The target was a NifU-like protein from Chloroflexota, or possibly one domain of it. Its binding site lay mainly along a helix near the N-terminus, where hydrophobic and aromatic side chains sit among charged ones. The starting design was a helical minibinder of 87 residues. All structures and effects on binding were computed, not measured.

Target sequence: MGDLYREQMLEHYHEPQNYGVLADAEVDVHLDNPTCGDTIHLTAQLDTEGRIAKVMFEGHGCVISMASASMLTEAVLGKTPQEVAALELHDIEDMMGGLRLSMGRVKCALLSVNALKKGLKERGRL

Starting design: SRRLLRRALRAFMSPENRARFLSFVLDYLSSPDPEARRRAVEAAVEVLSEMPEEDAEEFLRLFRRYARGDPNLRRFAEELIRAYRSR

This is the structural model for those sequences.
């Protein structure tokens, strides 16, 4: 594991990608992790082919939850809801450079993807 | 910001020491436990202690500027500077 992934993670935390709220979004979901106090507001719009065309997030939380949300929102552009549903913990860990997460931090790492899955289910896309 | 952090790390640290330092920053930012935060700061001081004092002070100056944009990074930088200078 080189320094590049750690640097990228810190920069995703400090200057996140896709930060904000997408107006009039089809997917509009809030999710909290009460154990660590992390929160996320995730908004997304699908295109006419059913792929994620836009996704944005706002939130507060630890470096793991905020950096993984920034990385996830980049990674899911162009994916279908089924491809999002197939994402597992190791895919999120791989996005963060293969970091092995303790059980207490796993929930932080999964906050963003779980929010997206929840919102897609609420809209009947999963 | 991205250029500032990258410039500081590459000017003063080997790839191995950059990975060590960054892992301690991330440990601090991910830990709710004050004792774990203290240990991360102490470990980061060890990395800085492996270089000449004038280089460590210049790195800290650049890192402090980088950290200004985030309250948690600011707190880490201030604790790191204090701990380094108190050693």
């Amino acid at each position: 594991m080189g320094d590049l992934y750690r640097e990228q993670m810190l920069e995703h935390y400090h200057e996140p990608q896709n930060y904000g709220v997408l107006a009039d979004a089809e997917v509009d979901v809030h999710l909290d992790n009460p154990t660590c106090g992390d929160t996320i507001h995730l908004t997304a719009q699908l295109d006419t082919e059913g792929r994620i065309a836009k996704v944005m997030f706002e939130g507060h939380g630890c470096v793991i939850s905020m950096a993984s949300a920034s990385m996830l929102t980049e990674a899911v552009l162009g994916k279908t809801p089924q491809e999002v549903a197939a994402l597992e913990l190791h895919d999120i860990e791989d996005m963060m450079g293969g970091l092995r997460l303790s059980m207490g931090r796993v929930k932080c790492a999964l906050l963003s993807v779980n929010a997206l899955k929840k919102g897609l289910k609420e809209r009947g896309r999963l | 910001s991205r250029r500032l952090l990258r410039r500081a790390l590459r000017a003063f640290m080997s790839p191995e020491n950059r990975a060590r330092f960054l892992s301690f920053v991330l440990d601090y930012l991910s830990s709710p436990d004050p004792e774990a935060r203290r240990r991360a700061v102490e470990a980061a001081v060890e990395v800085l202690s492996e270089m000449p004092e004038e280089d460590a002070e210049e790195f800290l100056r650049l890192f402090r500027r980088y950290a200004r944009g985030d309250p948690n990074l600011r707190r880490f930088a201030e604790e790191l500077i204090r701990a380094y200078r108190s050693r």

## Positions 25 and 30

The first variant changed binder valine 25 to lysine and serine 30 to proline, and predicted affinity fell sharply. Val25 had packed against target Leu10, and Ser30 had hydrogen-bonded to target Arg105. No reliable complex emerged; plausibly, lysine put charge against a hydrophobic surface while proline distorted the helix.

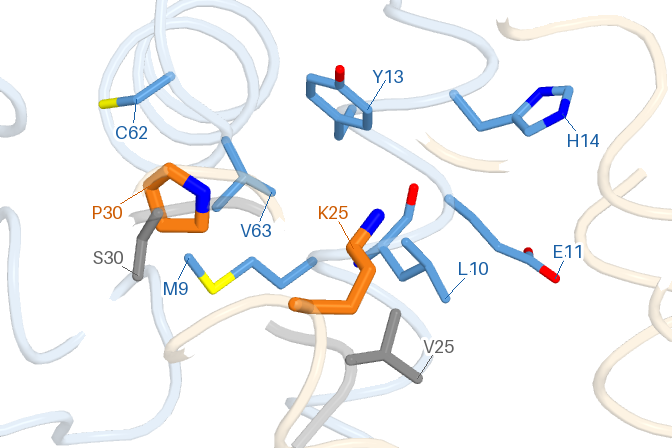
Lys25 and Pro30 overlaid on the earlier pose near target Leu10, Tyr13 and Val63, with old side chains gray, new ones orange and target residues blue. Dashes in these pictures mark polar contacts in a single prediction; the text counts only contacts that most of the models share.

## Positions 5 and 26

Swapping leucine 5 to glutamate and leucine 26 to valine was computed to be strongly unfavorable. Leu5 only grazed the target, but Leu26 reached its Arg6, Met9, Leu10 and Val63. Shorter valine may have left that pocket underfilled, although the pose was uncertain.

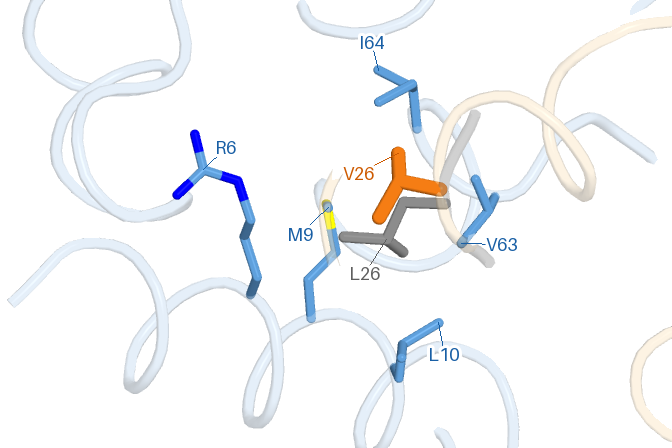
Leucine 26 to valine, beside target Arg6, Met9, Leu10 and Val63.

## Positions 19 and 22

With alanine 19 to valine and leucine 22 to phenylalanine, the binder was predicted to bind worse. Both original residues touched target Asp3, and Leu22 also met target Arg6 and Glu7. The new contacts were unresolved, but added bulk may have crowded this patch.

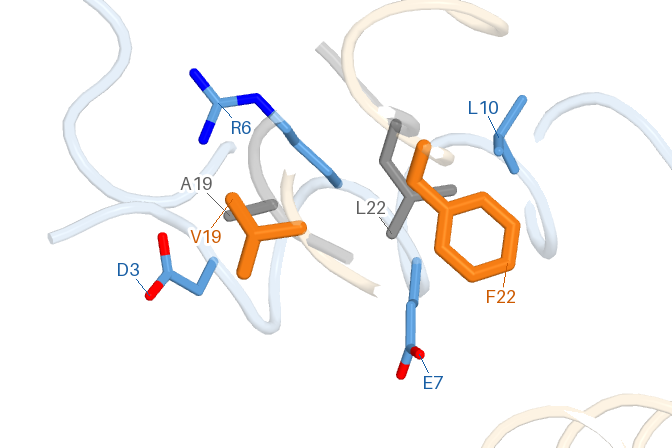
Val19 and Phe22 near target Asp3, Arg6 and Glu7.

## Positions 19 and 23

Changing alanine 19 to serine and serine 23 to asparagine lowered predicted affinity. Ala19 had rested on target Asp3, with Ser23 just reaching target Arg6. These light contacts did not explain the loss, and the variant had no dependable pose.

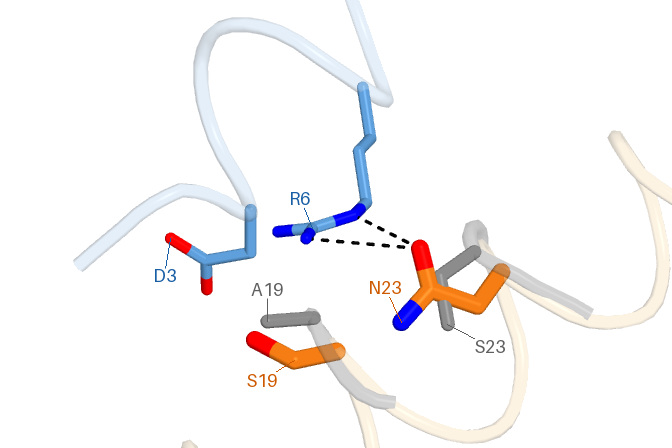
Ser19 and Asn23 beside target Asp3 and Arg6.

## Positions 19 and 73

Alanine 19 to aspartate, paired with leucine 73 to alanine, was computed to be unfavorable. Leu73 had covered target Leu10 and His14, which a methyl group could hardly do. Aspartate might also have been repelled by target Asp3; the uncertain model settled neither possibility.

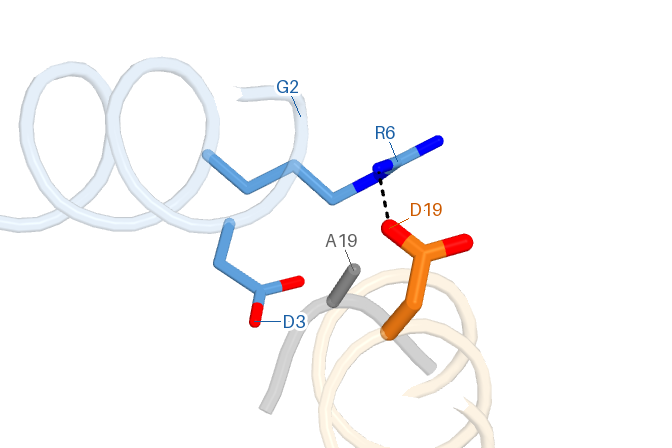
Alanine 19 to aspartate, near target Gly2, Asp3 and Arg6.

## Positions 5 and 18

After leucine 5 to tyrosine and arginine 18 to valine, predicted affinity dropped steeply. Arg18 had formed a salt bridge with target Asp3, something valine cannot do. Tyrosine may also have fitted poorly near target Leu10, though the binder could not be placed with confidence.

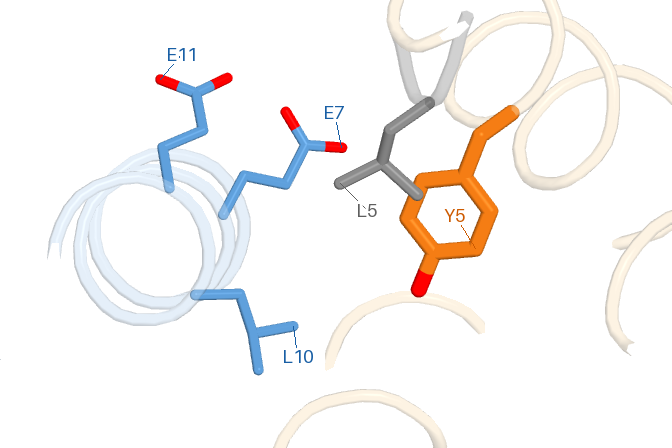
Leucine 5 to tyrosine, facing target Glu7, Leu10 and Glu11.

## Positions 27 and 70

Predicted affinity rose with aspartate 27 to glutamate and aspartate 70 to threonine. Asp70 had packed against and hydrogen-bonded to target Tyr13; threonine kept the packing but bonded to target His14 instead. A small, neutral side chain may suit these rings better than a carboxylate. Glu27 lost a marginal contact with target Arg105, and its share was unknown. This variant became the best design so far.

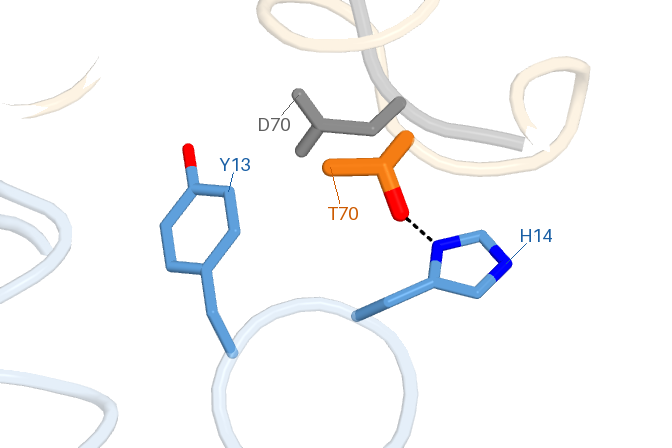
Aspartate 70 to threonine, beside target Tyr13 and His14.

## Positions 32 and 70

A variant carrying proline 32 to aspartate and threonine 70 to arginine was predicted to bind much worse, so Thr70 stayed. Pro32 had merely brushed target Arg105. No trustworthy pose resulted, but long, charged arginine may have been unable to fit against target Tyr13 and His14.

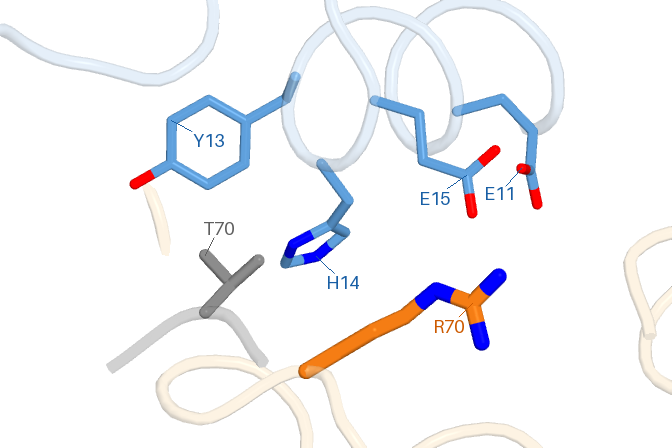
Threonine 70 to arginine, near target Tyr13, His14 and Glu15.

## Positions 6 and 19

Binder arginine 6 to tyrosine, with alanine 19 to aspartate, left predicted affinity about level, and neither was kept. Position 6 only skimmed target Glu7 either way. Asp19 still touched target Asp3 and added a salt bridge to target Arg6. Binder Leu9 and Arg10 engaged target Glu7, while binder Arg18 lost its packing on Asp3. Aspartate's tolerance here suggested that removing Leu73 had caused the earlier loss, although the backgrounds differed.

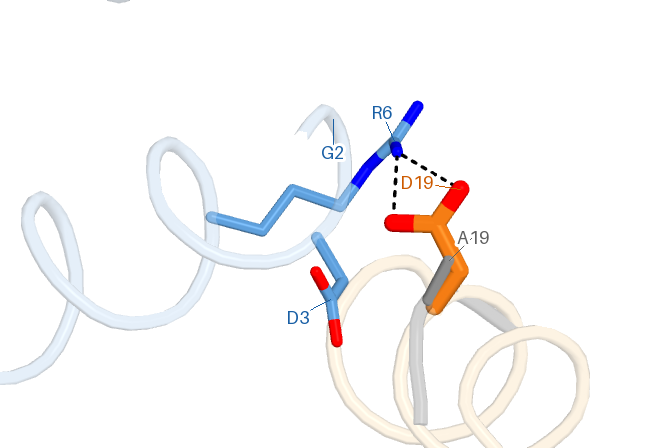
Alanine 19 to aspartate, with target Gly2, Asp3 and Arg6.

## Positions 1 and 67

The swaps serine 1 to tyrosine and alanine 67 to histidine brought a large fall in predicted affinity. Ser1 had hydrogen-bonded to target Glu15, whereas Ala67 had no lasting contact. Losing that bond, or crowding the neighboring binder Tyr66, might have been responsible, but the pose was unresolved.

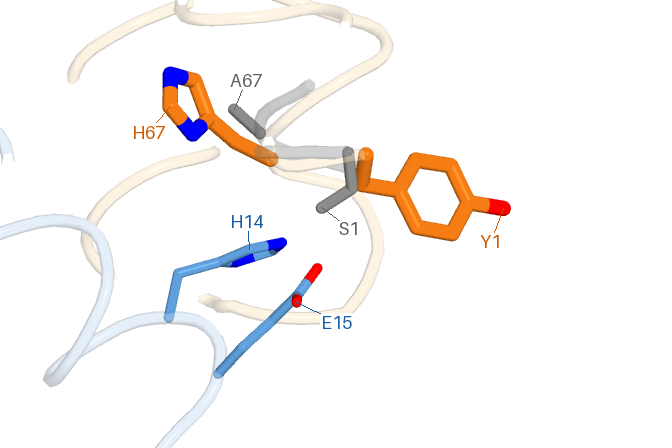
Tyr1 and His67 near target His14 and Glu15.

## Positions 6 and 29

Combining binder arginine 6 to tyrosine with leucine 29 to methionine was computed to be highly unfavorable. Leu29 had packed against target Tyr13 and Val63, with a backbone hydrogen bond to the latter. The new arrangement was uncertain, but since Tyr6 had been tolerated before, methionine was the likelier cause, perhaps lacking leucine's branched fit.

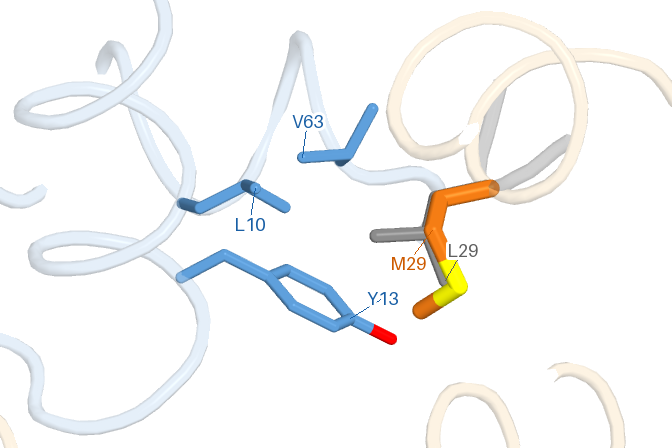
Leucine 29 to methionine, beside target Leu10, Tyr13 and Val63.

## Positions 3 and 23

With arginine 3 to glycine and serine 23 to threonine, the binder was predicted to bind better, and both swaps were retained. Position 3 made no persistent contact before or after. Ser23 had packed against target Arg6, whereas Thr23 hydrogen-bonded to it, its extra methyl perhaps orienting the hydroxyl. Binder Arg6 and Arg10 gained contacts with target Glu7, while binder Arg2 left target Glu11 and Leu29 lost its backbone bond. The gain could not be assigned to either swap alone.

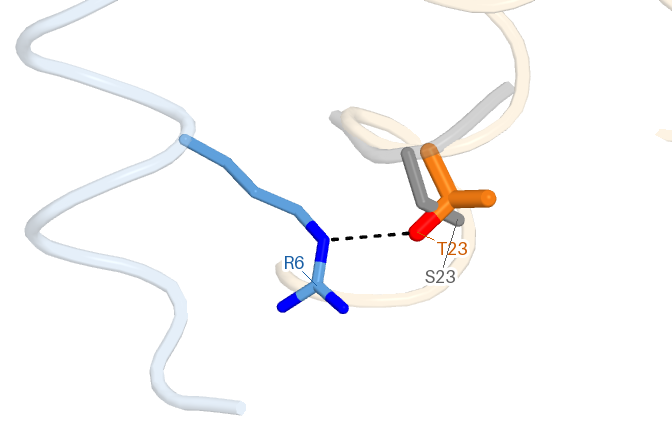
Serine 23 to threonine, next to target Arg6.

## Positions 22 and 26

Predicted affinity fell far below that of the best design so far with leucine 22 to aspartate and leucine 26 to glutamate. The leucines had together covered target Asp3, Arg6, Glu7, Met9 and Val63. No credible pose remained, probably because burying carboxylates is costly, especially beside acidic residues.

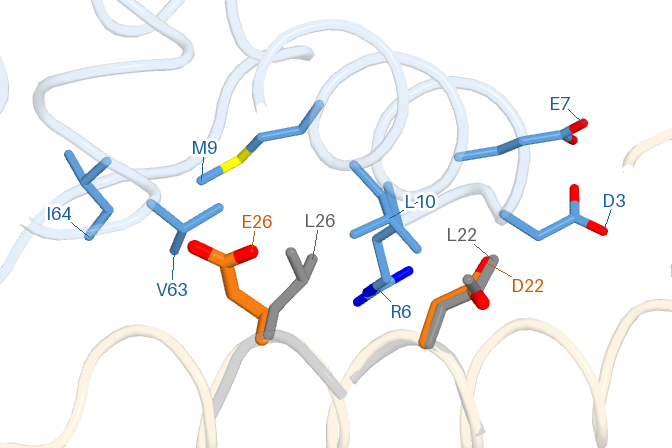
Asp22 and Glu26 overlaid on the earlier pose near target Asp3, Arg6, Glu7, Met9 and Val63.

## Positions 19 and 74

Alanine 19 to glutamate, together with arginine 74 to glutamate, was computed to be favorable, and both were carried forward. Where alanine had touched only target Asp3, Glu19 also packed against target Gly2 and Arg6, forming a salt bridge with the arginine. Aspartate had made that bridge without a net gain, so glutamate's longer reach may have mattered. Position 74 made no sustained contact, though its charge reversal could have contributed.

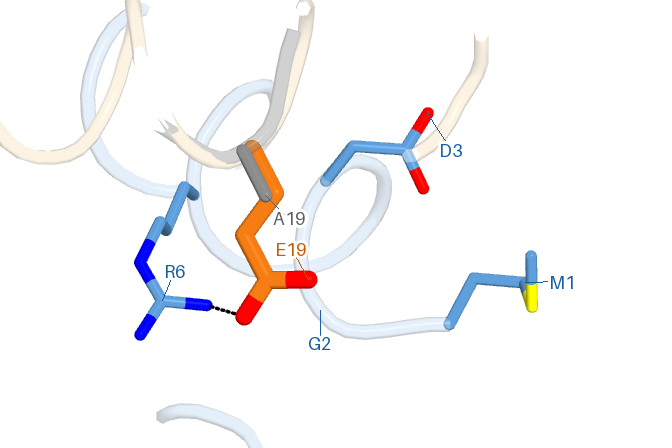
Alanine 19 to glutamate, beside target Gly2, Asp3 and Arg6.

## Positions 24 and 54

Phenylalanine 24 to tyrosine and glutamate 54 to arginine made little difference to predicted affinity and were not adopted. Neither position engaged the target before or after, consistent with that result.

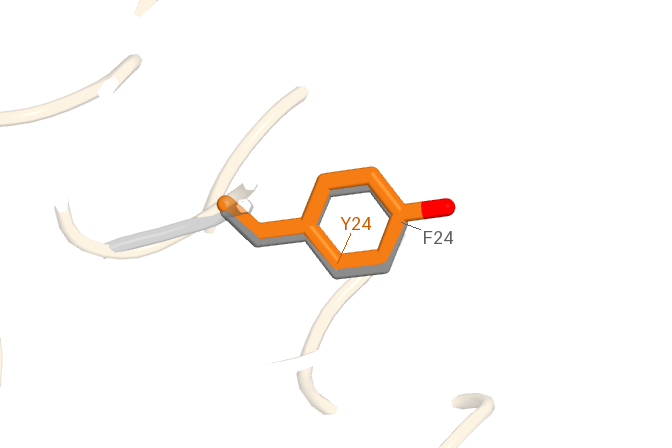
Phenylalanine 24 to tyrosine, with no target residue close enough to draw.

## Positions 12 and 86

Predicted binding was essentially unchanged by phenylalanine 12 to tyrosine and serine 86 to glycine, which were also left out. Both positions lay off the interface, although binder Tyr66 lost a hydrogen bond to target Glu11.

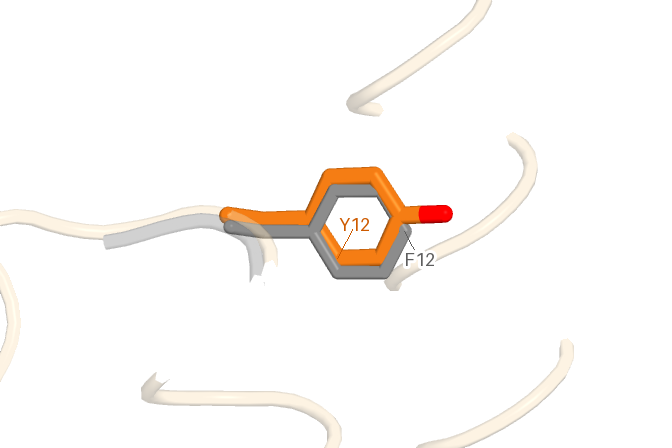
Phenylalanine 12 to tyrosine, with no target residue near enough to show.

## The resulting design

The best design overall carried Gly3, Glu19, Thr23, Glu27, Thr70 and Glu74. It was predicted to bind far better than the start, with a confidently modelled interface.

Final design: SRGLLRRALRAFMSPENRERFLTFVLEYLSSPDPEARRRAVEAAVEVLSEMPEEDAEEFLRLFRRYARGTPNLERFAEELIRAYRSR

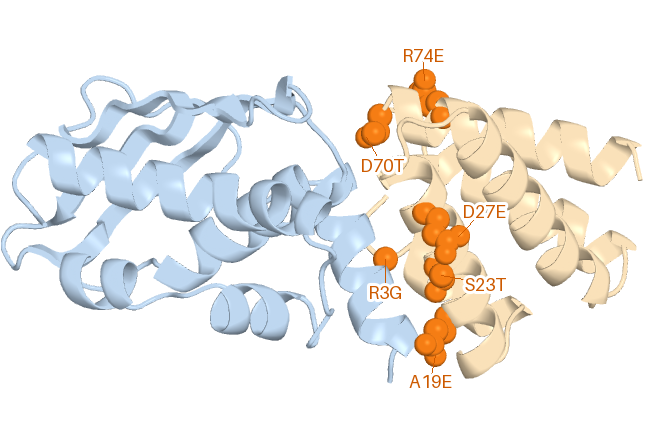
The whole final complex, with the target pale blue, the binder pale orange and side chains differing from the start as orange spheres.

Although every swap was tested in a pair, the predictions favored a consistent pattern. At the center, binder Leu22, Val25, Leu26, Leu29 and Leu73 provided branched hydrophobic cover around target Met9, Leu10, Tyr13 and Val63, with binder Tyr66 lying across target Leu10, Glu11 and His14. Around this core, complementary charges paired binder Arg10 with target Glu7, binder Arg18 with target Asp3, and binder Glu19 with target Arg6. Small hydroxyl-bearing threonines at binder positions 23 and 70 suited target Arg6 and His14, respectively. The predictions argued against charging, shortening or reshaping the central hydrophobic side chains, removing Arg18, putting proline at position 30, or placing a long, charged residue at position 70.